A minibinder against a DUF2786 domain-containing protein

The target, a DUF2786 domain-containing protein from unclassified Caudoviricetes: MSKLDAIKETIKNLRARASDEASSESEAMAAIAHADKLMQKHELTVEDLEIAVNVGGIVKAEWTRGTRKLHPVEYVANAVSQLSETKGWVVTDSEKQALVFMGFDPDVEFALYLIDLVYNAMEIEWEAFRAGAAYENTPRNRRGKLREDFMRGMAGRIREKMTEMVAVRRTQAPEVKSGGTGLVVAKRNMIAEALAAEDINIRKRRASKKKKVDASAYFAGREAGDRTNITTGIEA

The starting binder, 83 residues long: MSKKKLKKAKKKLAKMEKVFDKKSNEVLNFSFDDFSPEELEKLGAPPFGGPPHSEEQLKKIKIQDKRYKKLMKQKKYVEELEK

The site combines a target helix bearing A215, F219 and R222, a long basic loop around R205, and a largely hydrophobic patch formed by A77, W89, V90 and L99. The binder's first and third helices meet the target helix, while the loop between them sets F48 against the patch. Nothing here has been tested at the bench; all structures and changes in binding are computed. Each round mutates the parent sequence, the best design so far.

The first round combines F20W, D33Y and Q64I, and predicted binding is much weaker. In the binder's first helix, W20 keeps the old contacts with target A215 and F219, and in its third, I64 stays against F219. Loop residue Y33 reaches target R152 and hydrogen-bonds to S208. Binder G44 loses its hydrogen bond to target N78, but the contacts do little to explain so large a decline.

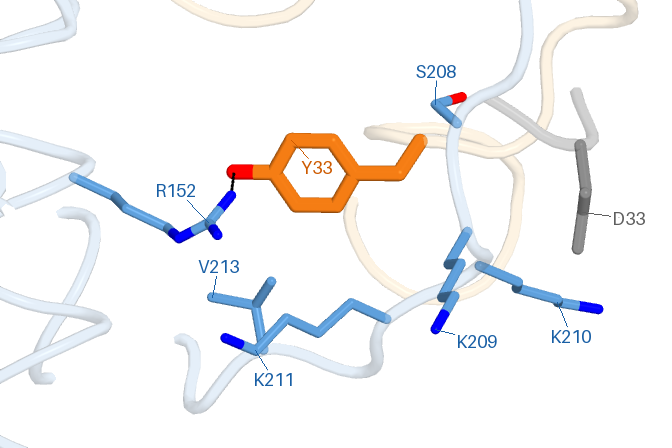
D33Y near target R152 and S208, with the old binder overlaid on the new pose, the old side chain gray, the new one orange and target residues blue. These views use one predicted model apiece and draw its polar contacts as dashes; the description keeps to bonds found in a majority of the models.

F30Y, L58M and D65G are predicted to impair binding severely. Loop residue Y30 hardly reaches the target, and M58 keeps the leucine's contact with target E160. In the third helix, glycine gives up the salt bridge to target R222 and most contact with F219. Losing that side chain, and perhaps some helix stability, is a plausible cause.

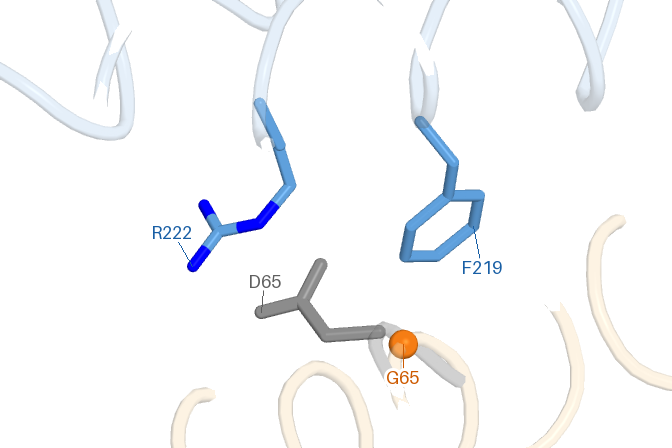
D65G beside target F219 and R222.

With S31T, P51D and Y68A, predicted binding is again far weaker. The binder shifts, and its loop loses the contact from position 31 to target K210 and the backbone hydrogen bond from 51 to R159. In the third helix, Y68 lies across target F219, A220 and E223 in the parent, a surface that alanine is probably too small to cover.

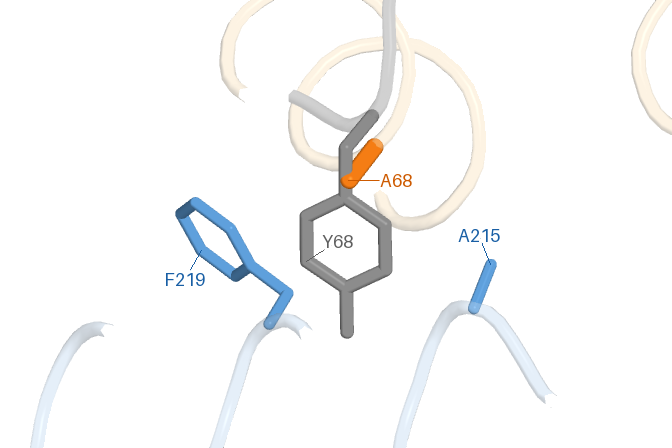
Y68A near target A215 and F219, with the old binder overlaid on the new pose.

S24M, P47Y and Q64F together weaken predicted binding. M24 settles against target A215 and F219, and F64 remains on F219. Y47 lies along target I202 to K204 but lacks the proline's backbone hydrogen bond to R205, while binder L28 and S31 lose contacts. The added bulk may displace interactions as readily as it creates them.

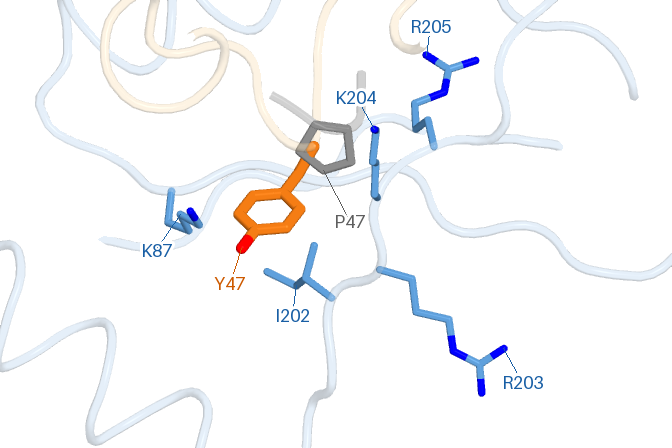
P47Y beside target residues I202 to R205.

The loop mutations S31D, P51F and H53L leave predicted binding about the same. F51 preserves the backbone hydrogen bond to target R159 and adds contact with R152. D31 only grazes target K210, and L53 gives up contacts that were already faint. These small gains and losses may cancel, and the parent is retained.

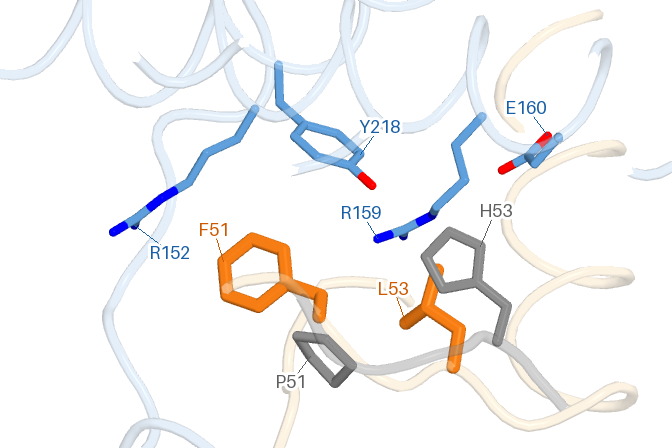
P51F and H53L with target R152, R159, E160 and Y218.

L28Q, F30L and P47K, also in the loop, are predicted to impair binding greatly. The parent's L28 rests among target V213, A215, Y218 and F219, of which the polar glutamine keeps only V213. L30 has little contact. K47 loses the backbone bond to target R205 and brings a positive charge near K87, so both poorer hydrophobic contact and repulsion may contribute.

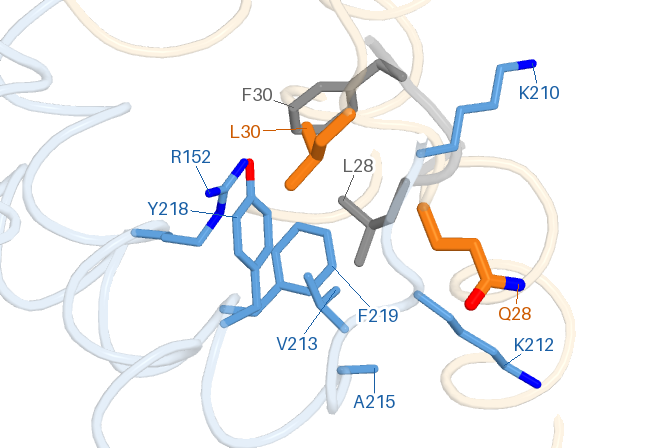
L28Q and F30L near target K210, V213, A215, Y218 and F219.

The pair F32D and P46R is predicted to improve binding. The binder shifts, and D32 trades the phenylalanine's contacts with target R205 and A207 for salt bridges to R152 and K211. R46, replacing a proline that rested on target N78, forms a salt bridge with E74, a hydrogen bond to Q97 and a backbone pairing with V90. Binder F30 also pairs with the backbone of target K211. Each new charge meets its opposite, which probably helps, though their shares cannot be separated. Both mutations enter the parent sequence.

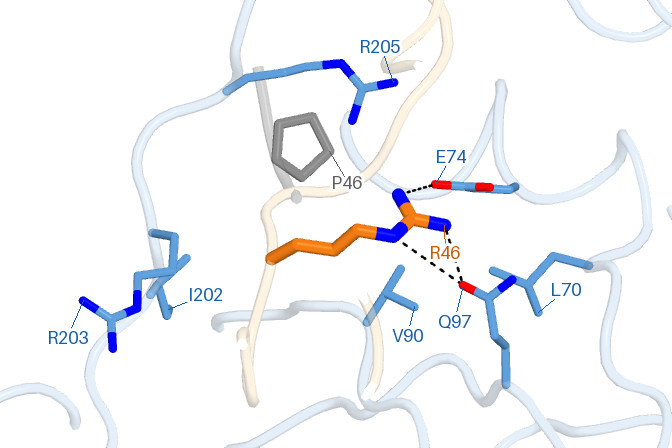
P46R with target E74, V90 and Q97, with the old binder overlaid on the new pose.

D34N and G50W make no appreciable difference to predicted binding. N34 gains a backbone hydrogen bond to target R206. W50 keeps the glycine's bond to target R159 and spreads over Y75, R152, A155 and G156. The loop evidently has room for a large ring here, but the extra contact brings no clear benefit, and neither mutation is kept.

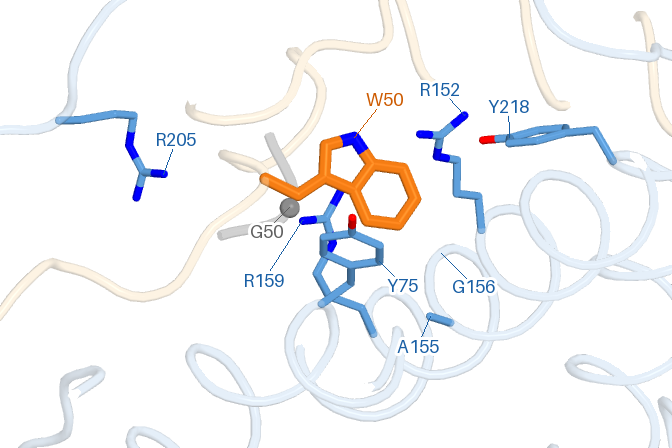
G50W among target Y75, R152, A155, G156 and R159.

Predicted binding falls sharply with R46H, F48K and D65F. H46 still hydrogen-bonds to target E74 but loses the salt bridge and the V90 pairing. F65 extends along the target helix without the bridge to R222. K48 abandons the hydrophobic patch and lies near the like charge of target R205, and the binder shifts. Placing a charge at this nonpolar anchor is the likeliest source of harm.

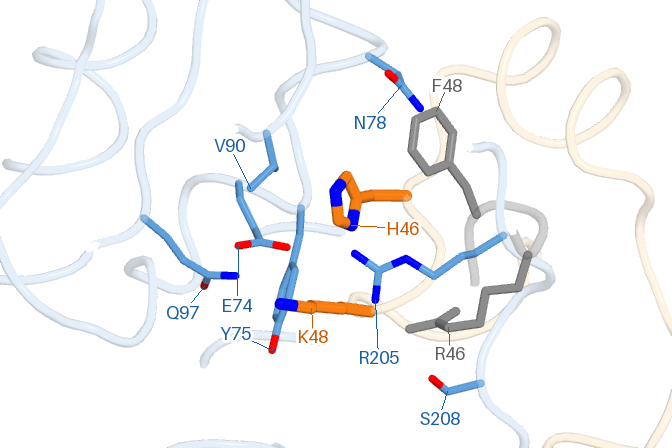
F48K and R46H near target E74, V90 and R205, with the old binder overlaid on the new pose.

F48M, P51D and D65W leave predicted binding essentially unchanged. Methionine, unlike lysine, holds much of the patch, including target A77, W89 and L99. D51 is marginal to the interface, as the proline now is. W65 replaces the salt bridge with broad contact over target F219, R222 and D226 and a hydrogen bond to E223. Position 65 therefore appears able to do without a negative charge when other contacts compensate.

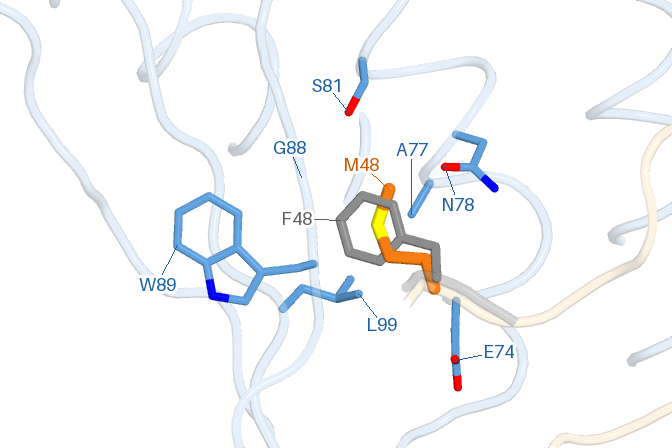
F48M among target A77, N78, G88, W89 and L99.

With F35L and R46N, predicted binding also holds level. L35 loses contact with target R206. N46 gives up E74 and V90, but in a shifted pose it touches target N78 and pairs with the backbone of R205. The arginine's salt bridge thus seems dispensable when the loop finds another attachment. The parent stays as it is.

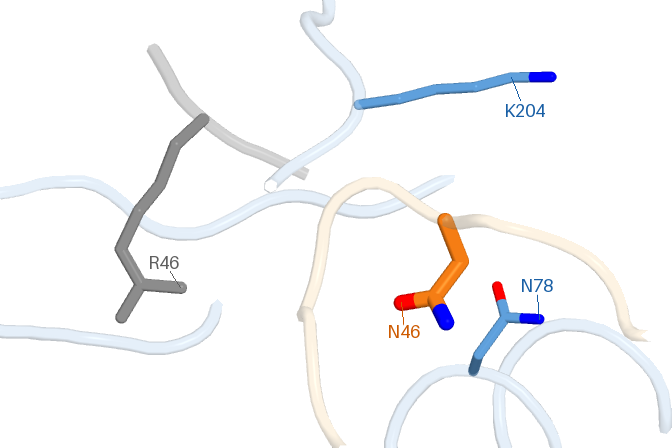
R46N near target N78 and K204, with the old binder overlaid on the new pose.

V27T, P37Y and P47E make predicted binding stronger. T27, like the valine, has no lasting target contact. In the binder's second helix, P37 only brushes target R68, whereas Y37 lies against R68, T92 to S94 and Q97 and hydrogen-bonds to the backbones of D93 and K96. E47 touches target I202 and K204 and pairs with the backbone of R203, using an amide hydrogen that proline lacks. Binder D32 and D34 also gain backbone pairings with the basic loop. The tyrosine and the closer pairing are both plausible contributors, and all three mutations are carried forward.

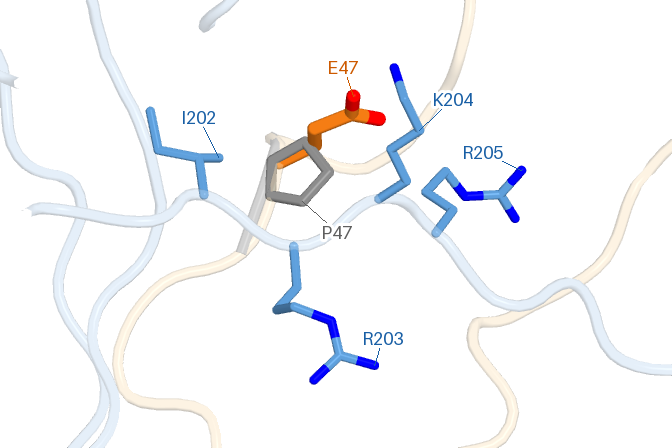
P47E alongside target I202, R203, K204 and R205.

The conservative mutations D21E and I61L have no clear effect on predicted binding. E21 remains at the fringe of target A215, and L61 meets F219 and R222 as isoleucine does. Similar side chains appear to do the same jobs in these helices.

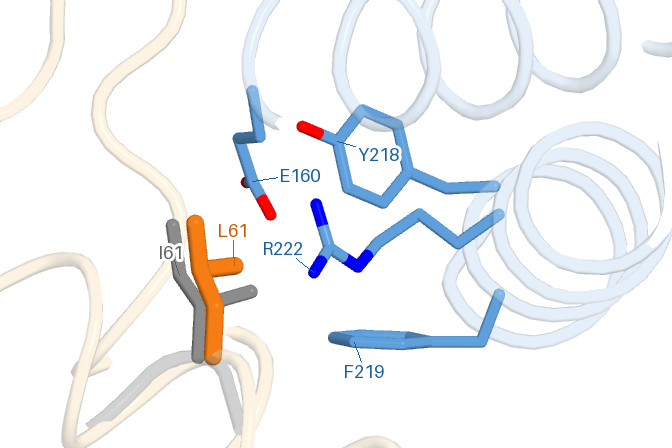
I61L beside target F219 and R222.

Predicted binding is little changed by N25S, F30Y and E39Q. S25 loses a hydrogen bond to the backbone of target V213, and Q39 loses a salt bridge to R206. Y30 keeps the backbone pairing with target K211 and adds a hydrogen bond to R152, which may offset those losses. Its tolerance here cautions against blaming it for the decline in the second round, although the pose has since changed.

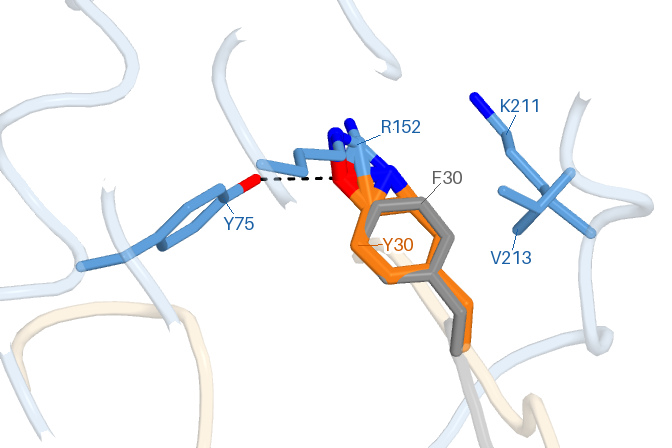
F30Y with target R152, K211 and V213.

L28V, L40E and E47A are likewise predicted to be neutral. V28 offers nonpolar contact to target V213, Y218 and F219, and E40 stays on T92 while adding a hydrogen bond to Q97. A47 loses the side-chain contacts but retains the pairing with target R203, suggesting that the backbone matters more here than the glutamate's charge.

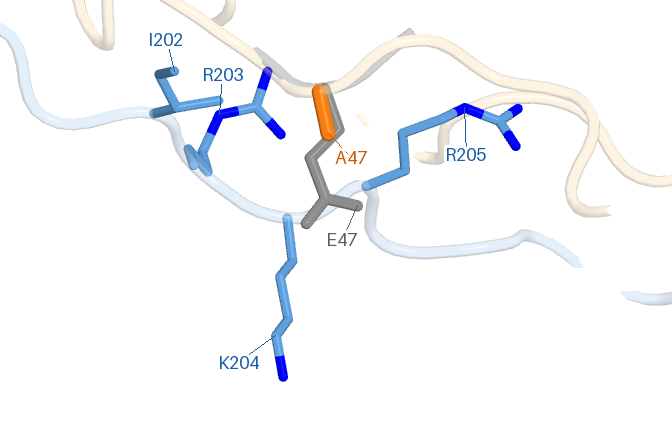
E47A alongside target residues I202 to R205.

L40A, R46F and E47P are predicted to impair binding. A40 no longer reaches target T92. F46 leaves E74 and V90 for K204, and P47 exchanges the R203 pairing for a backbone hydrogen bond to R205. As the binder shifts, D32 loses its salt bridge to target R152. Disrupting the backbone pairings at both 46 and 47 may loosen the whole loop, and the mutations are discarded.

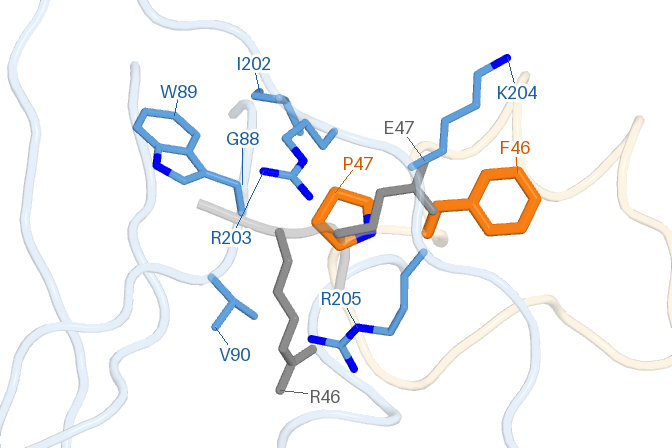
E47P and R46F near target V90 and I202 to R205.

The best design comes from the twelfth round and carries V27T, F32D, P37Y, P46R and P47E. Its interface is modelled with confidence, and its predicted binding is stronger than that of the starting binder.

Its sequence: MSKKKLKKAKKKLAKMEKVFDKKSNETLNFSDDDFSYEELEKLGAREFGGPPHSEEQLKKIKIQDKRYKKLMKQKKYVEELEK

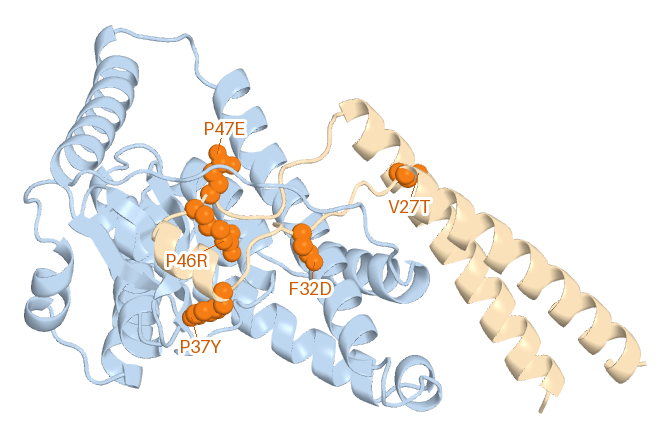
The final complex, with the target pale blue, the binder pale orange and side chains that differ from the start as orange spheres.

The predictions favor a binder with a hydrophobic anchor at 48, phenylalanine or methionine, on the target patch around W89, and a loop that pairs with the target's backbone, notably through a residue other than proline at 47. They favor aspartate at 32 facing target R152 and K211, and tyrosine at 37 against the strand around T92. Arginine at 46 complements target E74, although asparagine is tolerated. Along the target helix bearing F219, the favored binder residues are aliphatic at 28 and 61, aromatic at 68, and either aspartate or tryptophan at 65.

The changes to avoid, each seen only alongside other mutations, are lysine at 47 or 48, glutamine at 28, and removal of most or all of the side chain at 65 or 68. Extra bulk is no guarantee of stronger predicted binding; the gains accompany matched charges and hydrogen bonds to the target's backbone.